Client: Which surface of my target, a DUF3630 family protein from Bacteroidales, does this 68-residue minibinder cover?

Target: MSWSIILIKTPLNDESDLSDVDETLPITDRNAFVDWMQNTFIISDDNLSDSEMTLQLDNECGVEISWDDNESIENIHLCFHGGENEETILHFVKQLCSYWSCRAIDVEASEFMLL

Starting binder: NASSAFIELLAGKIMPLLNLAQKVPDEDIKREFTANAFGSVKYIKEGKAEEAKRFLDEKIREVREVLQ

Modelled complex:
């Protein structure tokens, strides 16, 4: 069981539906993202690479996080697996989107998440 | 189904088009291709996955011409 979410950044105050988006912005630098993730969550070096990290959100829910192998991150892909605690997943996504000022695409629903 | 088609087109066409569009220096042209990438979602939600695929393929070709 997996749930795929993509984070993108649109201009400040852009409330467009997904199909009406016409501009995206860089989310952050790779190093800034990795540093913030390592300072905010417990992530061992064994679960971190140049373009990917994996962490456990609770006893049953894990997430694989990936981005393009670039210094500037334009989109972040999240793949949640294991447990089906929607509240844990939504809380995690909201935390990332709030800190990085981005919006989350629910890939299966083909629309932005309501956070 | 629509969500399966979106998953396949997202990784294979929509995101690649978006990444190419972000390289366009002219802001109006960049916004047009960005809008094309996300606008294809309308086709997918209407069950028109093959139309979305053809549309995205055309826009990817066009943006590559702009970038050369």
């Amino acid at each position: 069981m997996s749930w795929s979410i993509i984070l993108i950044k649109t201009p400040l105050n852009d409330e467009s539906d997904l199909s009406d988006v016409d501009e995206t912005l860089p989310i952050t630098d790779r190093n800034a993202f990795v540093d913030w993730m390592q300072n905010t969550f417990i992530i061992s070096d064994d679960n971190l690479s140049d373009s990917e990290m994996t962490l456990q959100l609770d006893n049953e829910c894990g997430v694989e996080i990936s981005w393009d192998d670039n210094e500037s991150i334009e989109n972040i892909h999240l793949c949640f697996h294991g447990g089906e605690n929607e509240e844990t997943i939504l809380h995690f996504v909201k935390q990332l989107c709030s800190y990085w000022s981005c919006r989350a695409i629910d890939v299966e629903a083909s629309e932005f998440m309501l956070l | 189904n629509a969500s399966s088609a979106f998953i396949e087109l997202l990784a294979g066409k929509i995101m690649p088009l978006l990444n190419l569009a972000q390289k366009v220096p002219d802001e109006d042209i960049k916004r047009e291709f960005t809008a094309n990438a996300f606008g294809s979602v309308k086709y997918i939600k209407e069950g028109k996955a093959e139309e979305a695929k053809r549309f995205l393929d055309e826009k990817i070709r066009e943006v590559r011409e702009v970038l050369q």

Consultant: Its first two helices lie across hydrophobic side chains bordered by acidic loops. The target's Ile6, Ile8, Leu18, Val21 and Val107 supply the nonpolar surface, and its Asp22, Glu23 and Glu111 are among the charges. All structures and outcomes here are computed predictions, with nothing measured.

Client: Does Q22R+A35G+K48R cost us anything in binding?

Consultant: No, it gains predicted binding and becomes the best design so far, the base for further mutations. Binder Gln22 hydrogen-bonds to target Thr24, whereas Arg22 forms salt bridges with target Asp68 and Glu74. Binder Gly35 gives up most of alanine's packing against target Asp22, and position 48 stays off the interface. Charge pairing is a plausible cause, though no mutation is isolated.

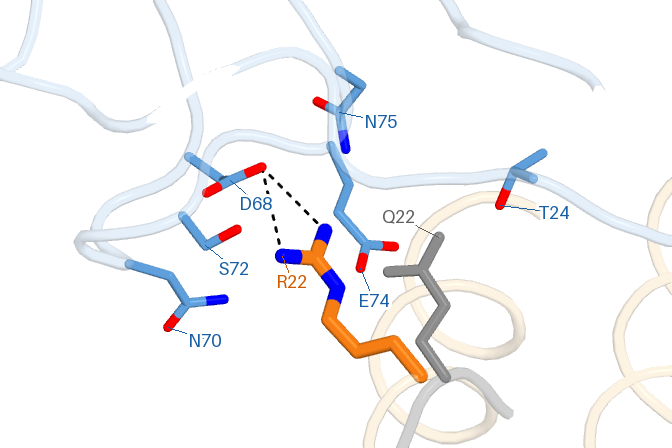
Q22R near target Thr24, Asp68 and Glu74, with the old side chain gray, the new one orange and target residues blue. Throughout, dashed lines are the polar contacts of just the one model drawn; some don't hold up in repeat predictions, and the text doesn't count them.

Client: Will K42M let the binder engage the target more strongly?

Consultant: No, far less strongly in the prediction. Lys42, on the binder's second helix, only grazes target Ser19, and methionine rests against it, so contacts don't explain the drop. Losing a positive charge near an acidic loop may matter.

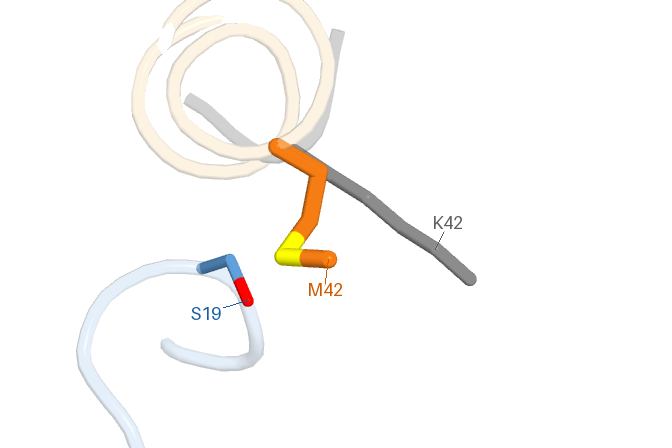
K42M beside target Ser19.

Client: Suppose I introduce N1K+G35S+G39A. What happens to binding?

Consultant: Predicted binding decreases sharply. Binder position 1 remains free, Ser35 presses against target Asp22, and Ala39 skims target Ser19 as glycine does. Despite added packing elsewhere, binder Arg22 loses its bridge to target Asp68. Larger residues at the two glycines may change how the helix sits.

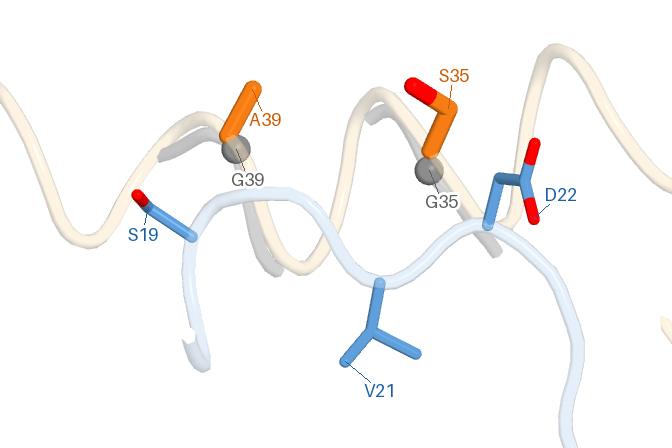
G35S+G39A with target Ser19, Val21 and Asp22.

Client: Is I7V expected to enhance or reduce affinity?

Consultant: It is expected to do neither, so Ile7 stays. Either side chain on the first helix just brushes target Val107 and Glu108, leaving little to lose by trimming. Contacts gained elsewhere, including a salt bridge from binder Lys42 to target Asp20, bring no net benefit.

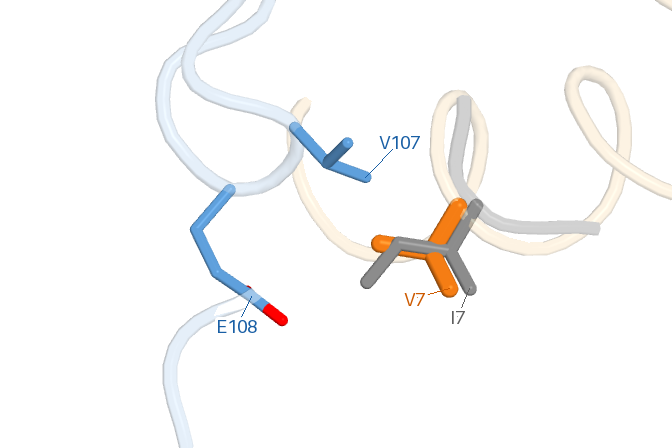
I7V with target Val107 and Glu108.

Client: Should I expect S3N to leave binding intact, or change it?

Consultant: Expect it intact; the mutation isn't kept. In the binder's opening loop, serine's packing against target Glu108 gives way to a hydrogen bond with that residue's backbone, while binder Arg22 loses its bridge to target Glu74. These changes may cancel.

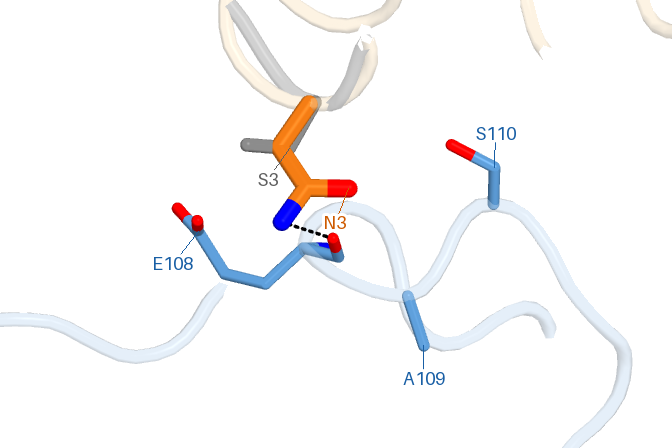
S3N with target Glu108, Ala109 and Ser110.

Client: Does F38L cost us any binding?

Consultant: Yes, some predicted binding is lost. Phe38, on the binder's second helix, spans target Ile8, Leu18, Val21 and Thr24, of which leucine reaches only Val21. Hydrophobicity apparently needs the ring's breadth to fill this patch.

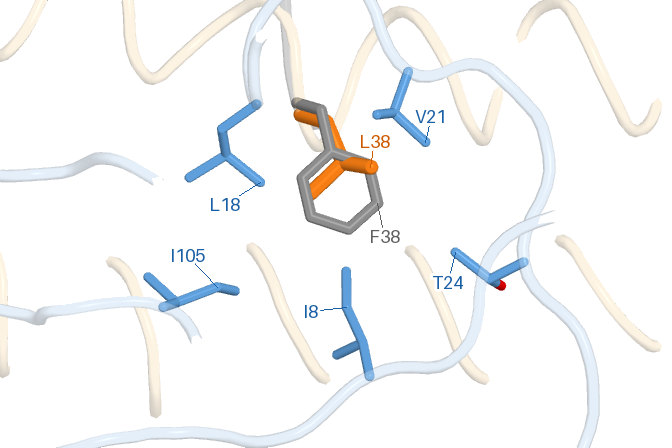
F38L among target Ile8, Leu18, Val21 and Thr24.

Client: Will R31H+F38T+K45N make the binder engage more strongly?

Consultant: No, it is predicted to engage far less strongly. The mutations remove the Phe38 ring along with binder Arg31 and Lys45, which pair with target Glu23 and Glu111 respectively. The variant can't be placed reliably, so its contacts are unknown and the blame can't be divided.

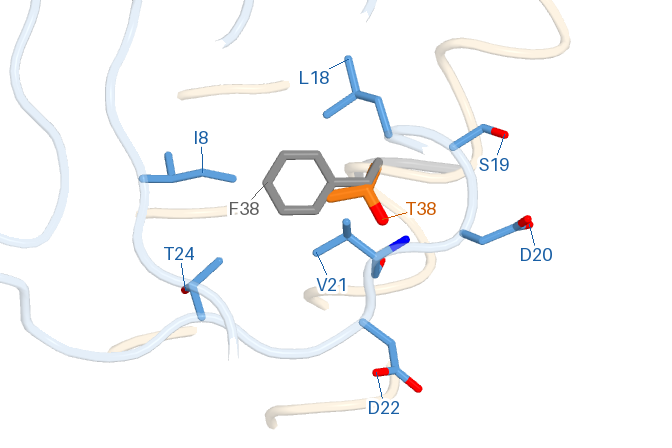
F38T laid onto the earlier design's pose, near target Ile8, Leu18, Val21 and Thr24.

Client: What happens to binding if I introduce M15R+G35D+K42R?

Consultant: Computed binding decreases steeply, and no dependable arrangement emerges. Beforehand, binder Met15 lies against target Asn75, Gly35 is close to target Val21 and Asp22, and Lys42 grazes target Ser19. Aspartate could be repelled by that acidic loop, but either arginine might also contribute.

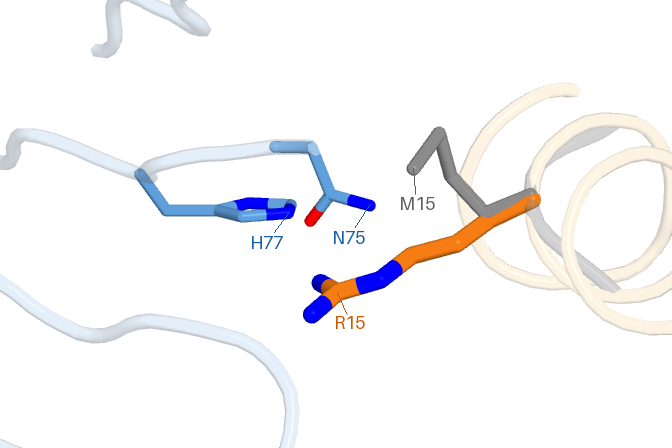
M15R laid onto the earlier design's pose, near target Asn75 and His77.

Client: Is A2N+I7N+F38I likely to be affinity-enhancing or affinity-reducing?

Consultant: Expected to be strongly reducing, with the binder's placement uncertain. Binder Ala2 and Ile7 have only glancing contacts, around target Ser110 and Val107, while Phe38 is well packed. Given the leucine result, I suspect the lost ring, though this round doesn't isolate it.

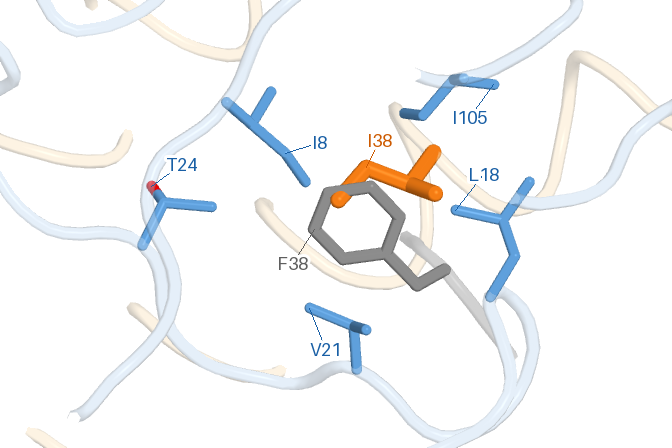
F38I with target Ile8, Leu18, Val21 and Ile105.

Client: Should I expect F38E to change binding?

Consultant: Yes, expect a large change for the worse, with no trustworthy bound structure. A carboxylate replaces the ring that covers target Ile8, Leu18 and Val21. Burying charge is costly, and the neighboring acidic loop probably adds repulsion.

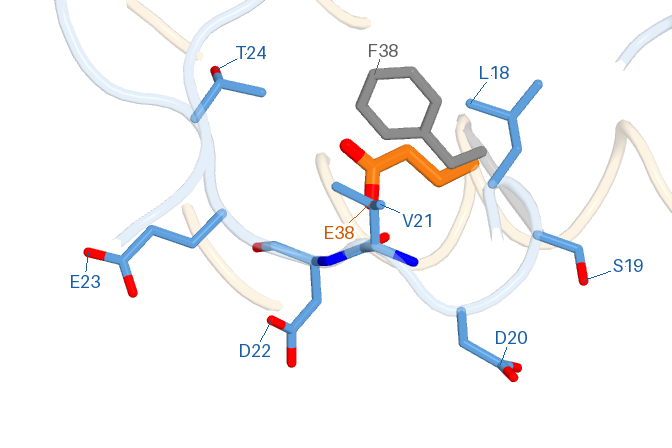
F38E laid onto the earlier design's pose, near target Leu18, Val21, Asp22 and Glu23.

Client: Is there a binding cost to I7Y+G39S+K45T?

Consultant: Yes, modelled binding weakens. Binder Tyr7 meets target Val107 more fully than isoleucine does, and position 39 still just skims target Ser19. Binder Thr45, however, loses lysine's hydrogen bond to the target's Ser110 backbone and its salt bridge to target Glu111, which may outweigh the added packing.

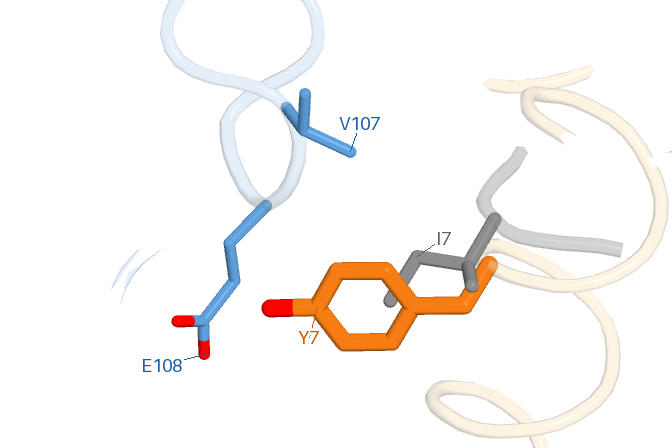
I7Y beside target Val107 and Glu108.

Client: Will V41F let the binder engage more strongly?

Consultant: Yes, far more strongly by prediction, making this the best design so far. Val41, on the binder's second helix, reaches only target Leu18. Phenylalanine also covers target Ile105, Val107 and Ser110, with a backbone hydrogen bond to the last, and probably fills vacant space. The binder shifts: its Ser3 and Phe6 lose their packing, while its Ile7 gains target Glu108 and its Glu8 gains target Cys79, albeit near the like charge of target Glu64.

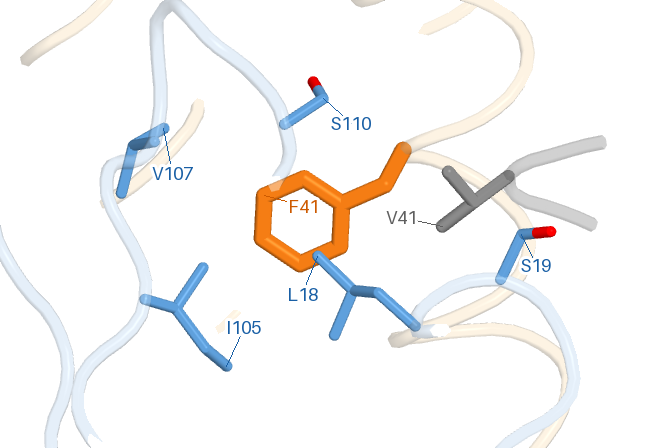
V41F among target Leu18, Ile105, Val107 and Ser110.

Client: Say I introduce R31N+G35E+F38Y. What happens to binding?

Consultant: It decreases greatly in the prediction, leaving no credible placement. Binder Arg31, now paired with target Asp22, is removed, glutamate lands beside the same acidic loop, and tyrosine brings a hydroxyl to Phe38's largely nonpolar site. Any of these could hurt.

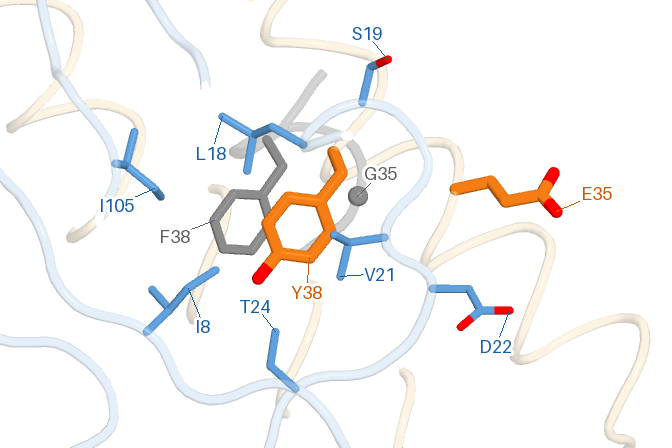
G35E+F38Y with target Ile8, Leu18, Val21 and Asp22.

Client: Would I7W+I44T+K45H enhance affinity or reduce it?

Consultant: It is expected to reduce it greatly. Binder Trp7 gives up isoleucine's packing against target Val107 and Glu108 and merely brushes target Ser4. Binder Thr44 turns a faint contact with target Ser110 into a hydrogen bond, but His45 lacks lysine's bridge to target Glu111. Packing also fades elsewhere along the first helix, so the new bond seems poor compensation.

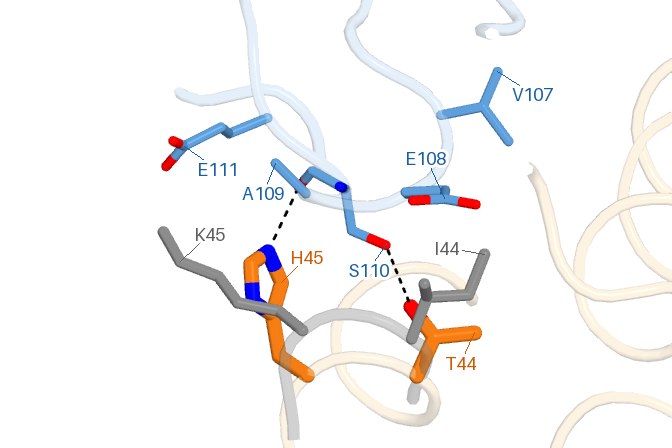
I44T+K45H with target Val107, Ser110 and Glu111.

Client: Should I expect P16E to leave binding intact, or change it?

Consultant: Expect a change for the better; this becomes the best design so far. Neither residue makes a lasting contact with the target. Proline disrupts helical hydrogen bonding, so replacing it may help the first helix settle. Elsewhere, binder Ser4 gains a hydrogen bond to the target's Ser2 backbone, and binder Arg31 leans on target Asp22.

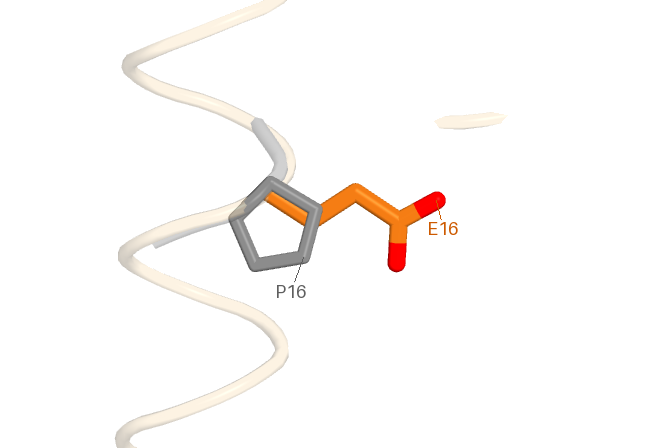
P16E, with no target residue close enough to be drawn.

Client: Does F41Q cost us anything?

Consultant: No cost; predicted binding holds, though Phe41 stays. Glutamine keeps contact with target Leu18 and Ser110, trading the ring's other packing for hydrogen bonds to the target's Val107 backbone and Ser110. This suggests that reach matters more here than aromatic character.

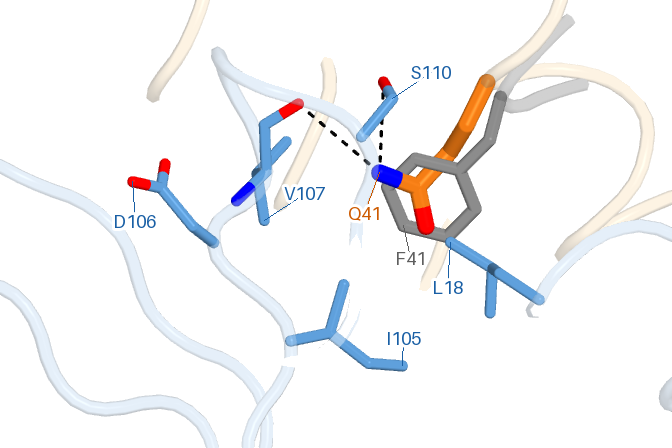
F41Q with target Leu18, Ile105, Val107 and Ser110.

Client: Will E16K+N19S+K53E let it engage more strongly?

Consultant: No, about as strongly by prediction, so these aren't kept. Binder positions 16 and 53 remain off the interface, and Ser19 loosens asparagine's contact with target Asp68. Tolerance of lysine at binder position 16 fits the idea that removing proline counts more than charge.

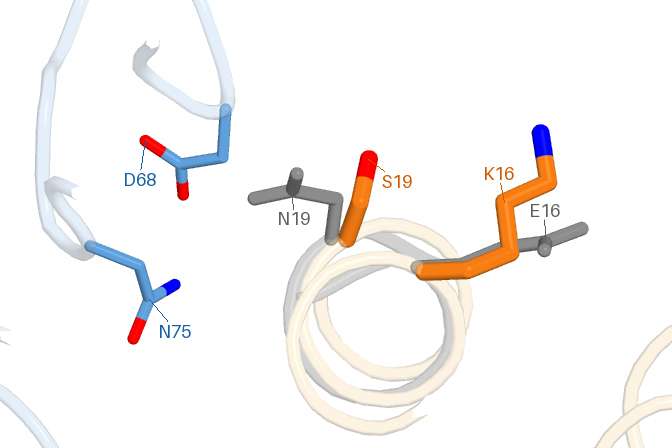
E16K+N19S with target Asp68 and Asn75.

Client: Which design comes out best overall?

Consultant: The one carrying P16E+Q22R+A35G+V41F+K48R. It is predicted to bind far better than the start, with a confidently modelled interface.

Final binder: NASSAFIELLAGKIMELLNLARKVPDEDIKREFTGNAFGSFKYIKEGRAEEAKRFLDEKIREVREVLQ

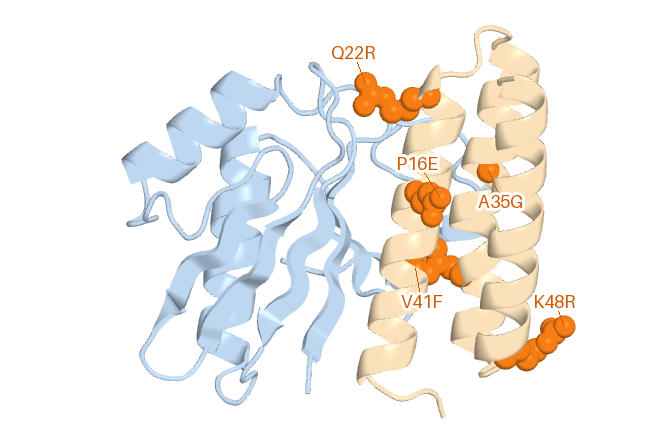
The whole final complex, with the target pale blue, the binder pale orange and side chains that differ from the start as orange spheres.

Client: So what does this target want from a binder?

Consultant: The predictions favor a hydrophobic center flanked by positive charge. Binder Phe38 covers target Ile8, Leu18, Val21 and Ile105. Binder position 41 does best with a side chain that stretches from target Leu18 to Ser110, either phenylalanine or glutamine. On the first helix, Ile7, Ala11, Ile14 and Met15 add nonpolar packing. At the edges, binder Arg22 pairs with target Asp68 and Glu74, and binder Lys45 with target Glu111.

On the binder, the predictions disfavor a smaller or acidic residue at 38, methionine at 42 and proline at 16. They also lean toward keeping Arg31, Gly35 and Lys45, although those are only ever replaced alongside other mutations.